A minibinder for a Bacillus exonuclease

How does a small helical protein hold on to a surface that is partly charged and partly oily? This site on a Bacillus exonuclease mixes lysines and an arginine with histidines and aromatic rings, spread over helices and loops. Burying its polar groups costs them their water, and a binder has to repay that cost.

The target sequence is: MKHLLIIDLESTCFKQGTEPRNFFSEIIEIGAVVLNTETFEIVEEYQTFVKPVLFPTLSEYCLHLTTIRQDEVNNGKSIKDAMNEIASLYNKYDCVFASWGFYDKKQFKQVCERFGVDYPFGHLHISLKHQHGTWIKQRPMGMERALKRHHLPLEGIHHRGIDDARNISKIASQMIHSGWNHEFMN

We start from this 70-residue minibinder: MSELERLKRKLRRMIKNGADEEDIFDVAWEIVSRFPPKSPSMQKLYRAYNLGDAEELMRLLRSDPDFLNQ

Modelled complex:
């Protein structure tokens, strides 16, 4: 019985060209859903804020883009604790790590390396963005456009990790239900 | 020059210039989605792409400047 662990991250960011010297983007929110690929049901959700340590003050750009408040990240979990919790969720189910594109995989790897914490997932990762493009035979597109393409509503606050993870799962459910070949997960 | 050859040249330039994985996969999608994998090298590329195996895709593309023509 296979599950998708669908994750969307929010990270510290600056408007292009305004980054401080030696800027390193840090995870500040993890949104995750576990989608059962046989029942199309979300069987568990996870959300946490993570406290950035190298650049702890959120830029004005980041505050507006994500709607995440400074007090939420100040009270967030350490990256080590967040990674341990994600690893527990990943191991609780027979999961494959998935996201919309490759950014979240890259960000996890970079942050885990930078802070000396273990990468919590196995080798296989699925970019649902690229799988979707291959399946519909169109150029890979952003999540919001894909929702519209399939007449699915954008629910919740876009650029919040848990809401984006939920919306991605709706696209994934439709792909599986409509015959997307995900055999490679086995 | 064929459209496939143009895309292969674009991809080789991107690898040489250190382009991000996301950008490389976007070009790889165009190759994989529009052209059948007629060579062993292209079959490996197609398999890595369909698995979403970014590390294998990058390993293949960086292993040999002529990988795409093998």
């Amino acid at each position: 019985m296979k599950h998708l662990l669908i994750i969307d991250l929010e990270s510290t960011c600056f408007k292009q060209g305004t980054e401080p010297r030696n800027f390193f983007s840090e995870i500040i929110e993890i949104g995750a859903v576990v989608l059962n690929t046989e029942t199309f049901e979300i069987v568990e959700e996870y959300q946490t804020f993570v406290k950035p340590v190298l650049f702890p003050t959120l830029s004005e750009y980041c505050l507006h883009l994500t709607t995440i408040r400074q007090d939420e990240v100040n009270n967030g979990k350490s990256i080590k604790d967040a990674m341990n919790e994600i690893a527990s969720l990943y191991n609780k189910y027979d999961c494959v790590f998935a996201s919309w594109g490759f950014y979240d995989k890259k960000q996890f790897k970079q942050v885990c390396e930078r802070f000396g914490v273990d990468y919590p997932f196995g080798h296989l990762h699925i970019s649902l963005k690229h799988q979707h493009g291959t399946w519909i035979k169109q150029r890979p597109m952003g999540m919001e456009r894909a929702l519209k393409r399939h007449h699915l509503p954008l629910e919740g606050i876009h650029h919040r990790g848990i809401d984006d993870a939920r919306n991605i799962s709706k696209i994934a459910s439709q792909m599986i239900h409509s015959g997307w070949n995900h055999e490679f997960m086995n | 020059m064929s459209e496939l050859e143009r895309l292969k040249r674009k991809l080789r330039r991107m690898i040489k210039n250190g382009a991000d994985e996301e950008d490389i996969f976007d070009v790889a999608w165009e190759i994989v989605s529009r052209f059948p994998p007629k060579s062993p090298s292209m079959q490996k590329l197609y398999r890595a792409y369909n698995l979403g195996d970014a590390e294998e895709l990058m390993r293949l593309l960086r292993s040999d400047p002529d990988f795409l023509n093998q």

Every structure here is computed, and every change in binding reflects how a structure prediction model rates the variant's interface, with nothing measured. All mutations are in the binder, and each variant is made from the best design so far, which we call the reference.

Variant 1. We change phenylalanine 25 to isoleucine and aspartate 53 to serine, and computed binding goes down. In the reference, Phe25 on helix 2 rests against the target's Phe102 and His130, while the loop residue Asp53 only grazes its His123. The variant cannot be placed reliably. Losing a flat ring between target rings is a plausible cause, though the mutations are not separated.

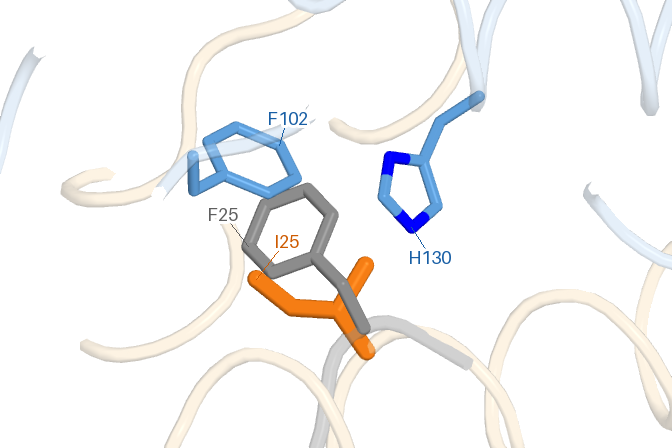
Phenylalanine 25 to isoleucine near target Phe102 and His130, with the old side chain gray, the new one orange and target residues blue. Only one of the repeated predictions is pictured each time, with dashes for its possible hydrogen bonds; the text counts only contacts that most of the models share.

Variant 2. Serine 33 to alanine, with tyrosine 49 to phenylalanine, is predicted to boost binding greatly. Position 33 makes no lasting contact either way. On helix 3, Tyr49 only brushes the target's His130, Gln131 and Thr134, whereas Phe49 settles against His130. The binder's Trp29 also gains packing on target Gly133 and Thr134, although Glu55 loses its salt bridge to target Lys109. Shedding the hydroxyl may allow a closer fit, and alanine may steady helix 2. Both mutations enter the reference.

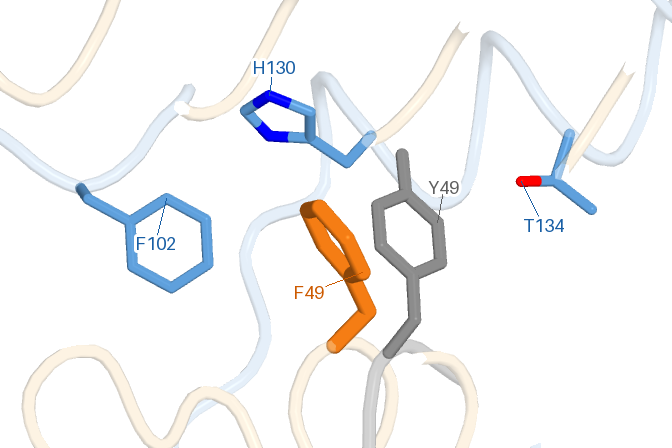
Tyrosine 49 to phenylalanine, with target Phe102, His130 and Thr134.

Variant 3. Next come glutamate 21 to aspartate, arginine 34 to glutamate and leucine 51 to phenylalanine. This design is predicted to bind much more weakly. In the reference, Glu21 skims the target's Lys106, Arg34 has no stable partner, and Leu51 lies against target Leu124 while pairing backbones with His125. No dependable complex emerges, so the contacts cannot tell us which change matters.

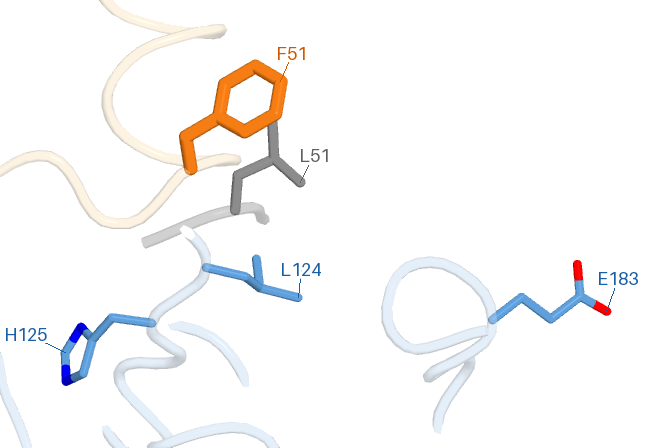
Leucine 51 to phenylalanine, with target Leu124, His125 and Glu183.

Variant 4. With glutamate 22 to histidine and aspartate 26 to isoleucine, computed binding falls sharply. Consider what these helix 2 acids do in the reference. Glu22 hydrogen-bonds to the backbone of the target's Phe102 and forms a salt bridge with its Lys129, and Asp26 hydrogen-bonds to its His130. Removing both carboxylates probably strands those polar groups, and the model finds no convincing placement.

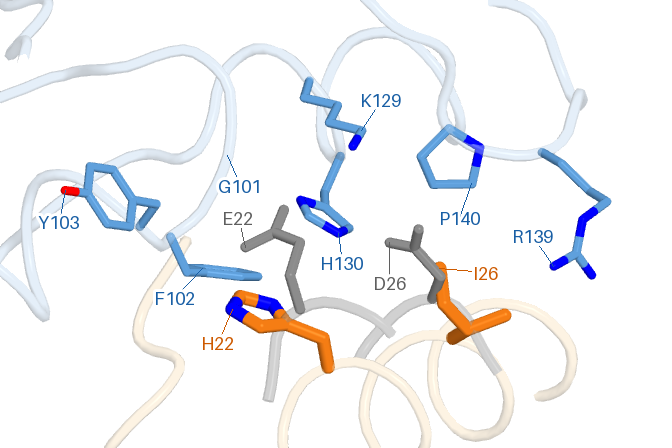
Glutamate 22 to histidine and aspartate 26 to isoleucine, with target Phe102, Lys129 and His130.

Variant 5. We combine arginine 13 to alanine, leucine 51 to phenylalanine and methionine 58 to arginine, and the design is predicted to bind more tightly. Positions 13 and 58 have no steady contact before or after. Phe51 keeps leucine's contacts with the target's Leu124 and His125 and also reaches its Phe184. Nearby, the binder's Asn50 gains packing on that same ring and Phe49 on target Thr134, while Arg47 loses a salt bridge to target Glu183. Fuller hydrophobic coverage is the likely benefit, though Phe51 is not tested alone. Its presence here also suggests that variant 3 suffers from its other mutations or their combination. All three mutations are carried forward.

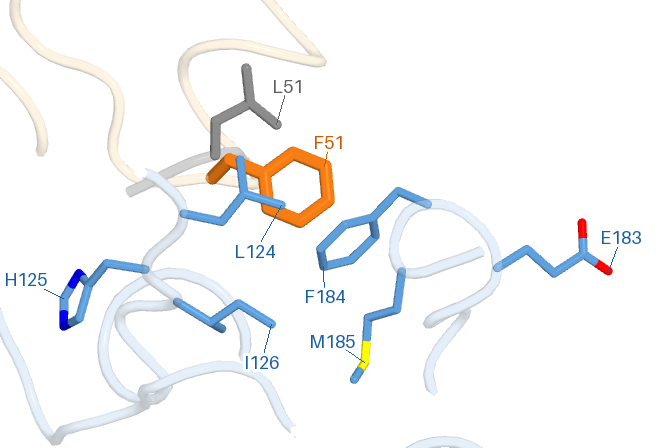
Leucine 51 to phenylalanine, with target Leu124, His125 and Phe184.

Variant 6. Aspartate 20 to arginine and glutamate 30 to lysine together are predicted to diminish binding severely. In the reference, Asp20 pairs with the target's Lys106 and Glu30 with its Arg139. Each reversal would set a positive charge against another, which may be why the binder finds no clear position.

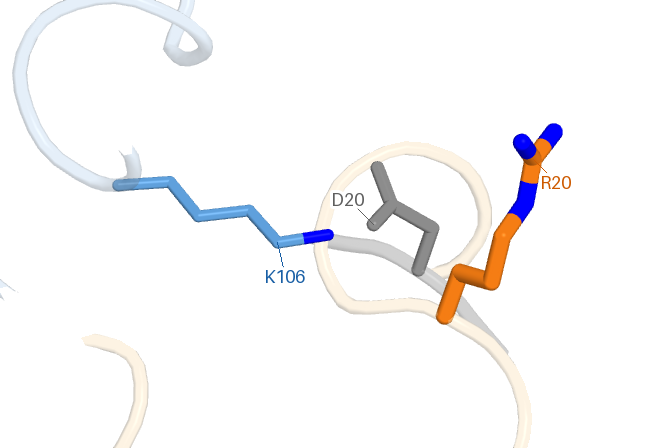
Aspartate 20 to arginine, with target Lys106.

Variant 7. Now we take glutamate 21 to tryptophan, glutamate 22 to tryptophan and aspartate 53 to asparagine. Computed binding drops steeply. In the current reference, Glu21 lies against the target's Phe102 and pairs with its Lys105, Glu22 pairs with its Lys129, and Asp53 hydrogen-bonds to its His123. The variant's placement is uncertain, but bulky neutral rings seem poor substitutes for acids facing lysines.

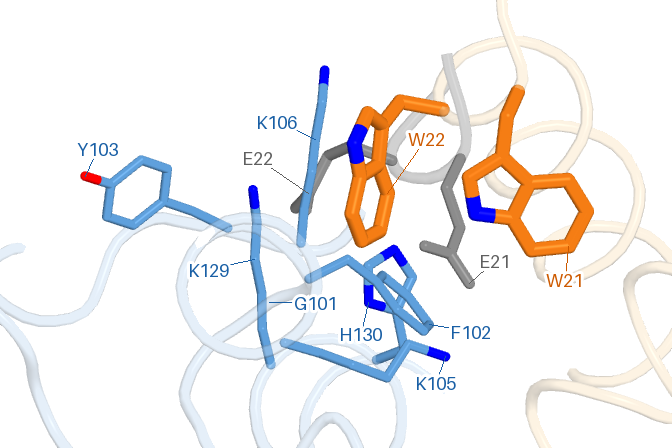
Glutamate 21 to tryptophan and glutamate 22 to tryptophan, overlaid on the reference pose, with target Phe102, Lys105 and Lys129.

Variant 8. For glutamate 21 to aspartate, glutamate 30 to proline and aspartate 53 to glutamate, the prediction is much weaker binding. Asp21 loses touch with the target, Pro30 gives up the salt bridge to target Arg139, and the longer Glu53 only grazes target His123. The binder's Trp29 also loses its hydrogen bond to target Gly133. Proline lacks the backbone NH that a helix needs, so it may distort helix 2 beside this tryptophan.

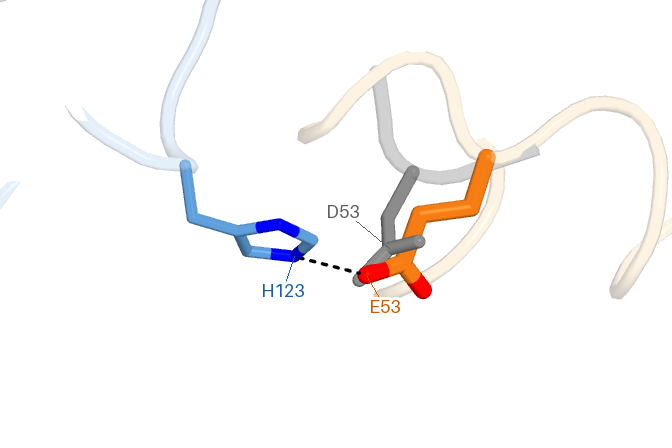
Aspartate 53 to glutamate, with target His123.

Variant 9. Changing glutamate 22 to aspartate, aspartate 26 to tyrosine and glutamate 30 to methionine sends computed binding far down. The reference acids line one face of helix 2 and meet the target's Lys129, His130 and Arg139, respectively. Shortening the first and neutralizing the others plausibly breaks up that match, and no trustworthy complex is left to inspect.

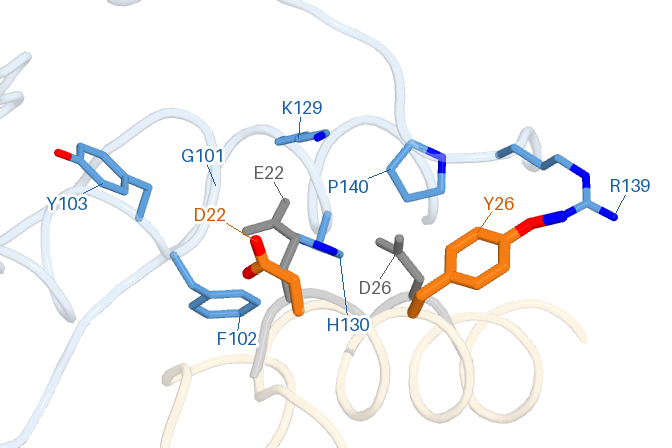
Glutamate 22 to aspartate and aspartate 26 to tyrosine, with target Phe102, Lys129 and His130.

Variant 10. Glutamate 22 to tryptophan, paired with aspartate 26 to glutamate, is predicted to bind far more weakly. Again the model cannot settle on an arrangement. Glu26 keeps its charge, though its extra length may not suit the target's His130. Tryptophan cannot replace Glu22's salt bridge to target Lys129, making it the stronger suspect.

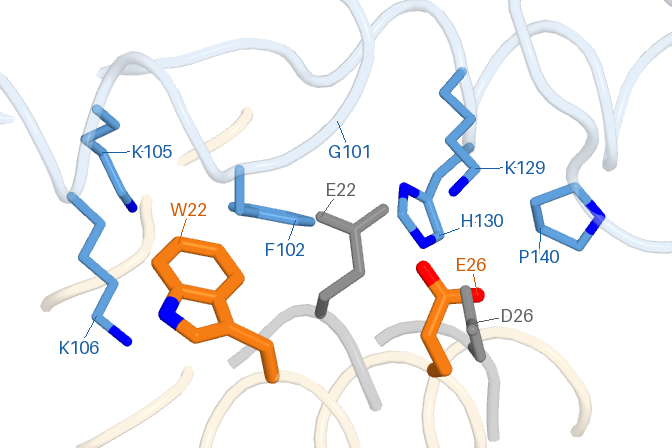
Glutamate 22 to tryptophan and aspartate 26 to glutamate, overlaid on the reference pose, with target Phe102, Lys129 and His130.

Variant 11. Here we make asparagine 50 to phenylalanine, phenylalanine 51 to valine and glycine 52 to glutamate, and computed binding declines heavily. Phe50 gives up asparagine's packing on the target's Phe184, and the small Val51 only skims its Leu124. Glu52 finds new partners, including target Ser127 and Gln131, but the backbone pairing of positions 51 and 52 with target His125 disappears. A side chain in place of glycine may push this segment out of register.

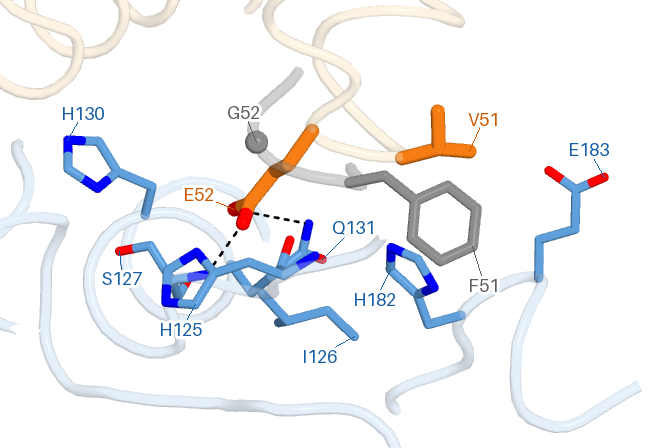
Glycine 52 to glutamate and phenylalanine 51 to valine, with target His125, Ser127 and Gln131.

Variant 12. With glutamate 21 to aspartate and serine 63 to aspartate, computed binding is essentially unchanged, and we keep the reference. Position 63 stays off the interface. Asp21 still touches the target's Phe102 but loses the salt bridge to its Lys105. The binder's Asp20 also lets go of target Lys106, while Asp26 gains a salt bridge to target Lys129. The lost pairs thus look replaceable, and Asp21 alone probably does not explain variants 3 and 8.

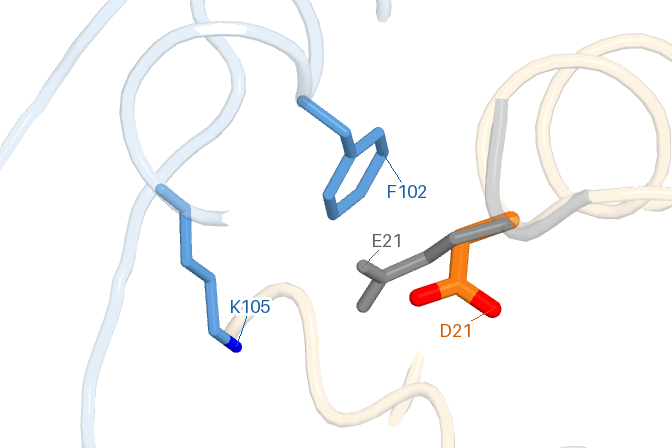
Glutamate 21 to aspartate, with target Phe102 and Lys105.

Variant 13. Phenylalanine 25 to proline, tryptophan 29 to tyrosine and asparagine 50 to arginine are together predicted to diminish binding greatly. The binder shifts on the target. Trp29 in the reference spreads over the target's Gly133, Thr134 and the loop from Gln138 to Pro140, but Tyr29 lies against Phe102 and His130 instead. Pro25 loses target His130, and Arg50 hardly reaches target Gln131. A disturbed helix and a smaller ring could both contribute.

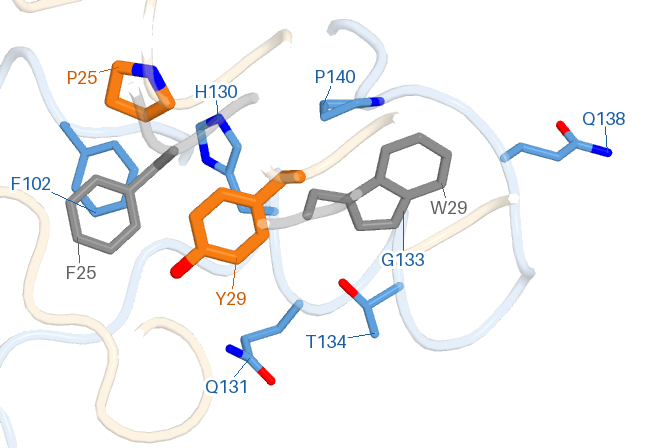
Tryptophan 29 to tyrosine and phenylalanine 25 to proline, with target Phe102, His130, Thr134 and Pro140.

Variant 14. When we change glutamate 21 to serine, phenylalanine 25 to aspartate and phenylalanine 51 to proline, computed binding goes down a long way. The binder moves, and Ser21 and Asp25 both engage the target's Lys106. However, position 25 loses target His130, and Glu22 loses its bonds to target Phe102 and Lys129. Pro51 keeps target Leu124 but loses Phe184 and the backbone bond to His125, which may reflect proline's missing NH. The new polar contacts apparently cannot compensate.

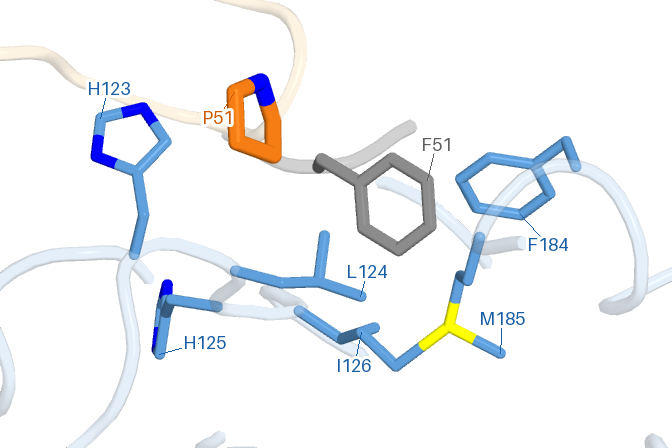
Phenylalanine 51 to proline, with target Leu124, His125 and Phe184.

Variant 15. A design carrying glutamate 21 to tryptophan, phenylalanine 49 to asparagine and asparagine 50 to tyrosine is predicted to bind much more weakly. Trp21 leans on the target's Lys106 instead of pairing with its Lys105, and Tyr50 spreads across its Gln131, His182 and Glu183. The small, polar Asn49 abandons target His130 and Thr134, and Phe25 also comes off His130. Losing the aromatic cover on that histidine may outweigh the added contacts.

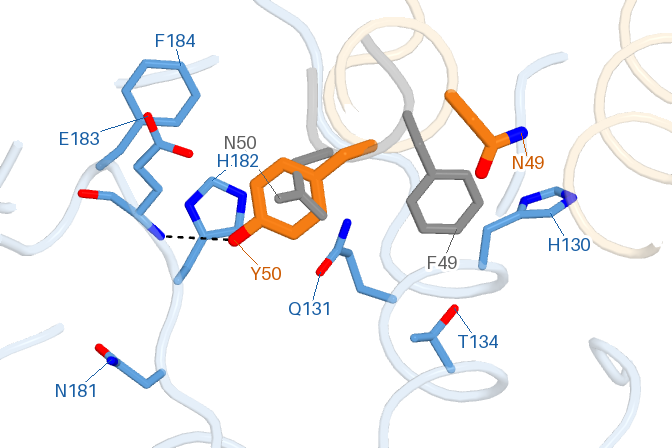
Asparagine 50 to tyrosine and phenylalanine 49 to asparagine, with target His130, Gln131, Thr134 and Glu183.

Variant 16. We change glutamate 22 to lysine, phenylalanine 25 to leucine and phenylalanine 51 to arginine. Computed binding plunges, and no reliable complex forms. Lys22 would face the target's Lys129, Leu25 removes the ring against its Phe102 and His130, and Arg51 brings charge to its oily Leu124 and Phe184. Any of these could be responsible.

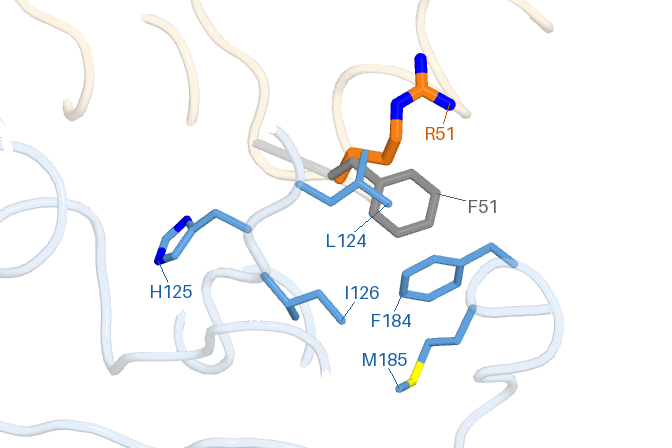
Phenylalanine 51 to arginine, overlaid on the reference pose, with target Leu124, His125 and Phe184.

The best design is variant 5, which includes the mutations of variant 2. It has a confidently modelled interface and is predicted to bind far more tightly than the starting design.

Its sequence is: MSELERLKRKLRAMIKNGADEEDIFDVAWEIVARFPPKSPSMQKLYRAFNFGDAEELRRLLRSDPDFLNQ

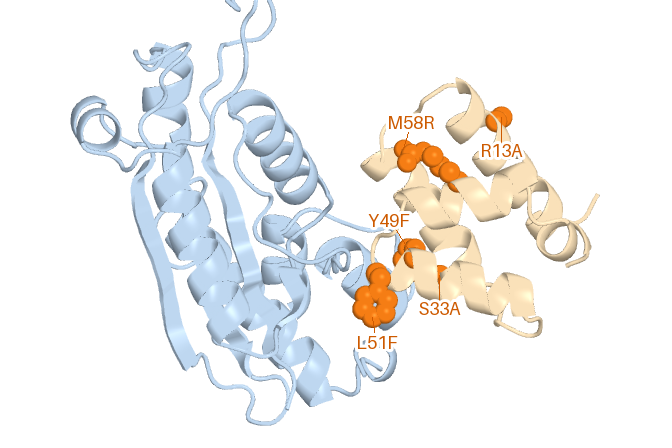
The final complex, with the target pale blue, the binder pale orange and side chains that differ from the start as orange spheres.

So what does this target want? Because the mutations come in groups, the lessons for single positions are inferences. The predictions favor aromatic packing: binder Phe25 against target Phe102 and His130, Trp29 across Thr134 and the loop through Pro140, Phe49 on His130 and Thr134, and Phe51 on Leu124 and Phe184.

They also favor acids along helix 2, with binder Glu22 at target Lys129 and the Phe102 backbone, Asp26 at His130, and Glu30 at Arg139. The salt bridges from positions 20 and 21 appear more negotiable. Around the end of helix 3, the preference is for binder Asn50 beside target Gln131, Gly52 to help the backbone pair with His125, and Asp53 at His123.

The predictions argue against positive charges facing the target's lysines and arginine, bulky replacements for the acids, prolines in the contact helices, and small or polar substitutes for the rings. Extra contacts offer little when they come at the expense of this core.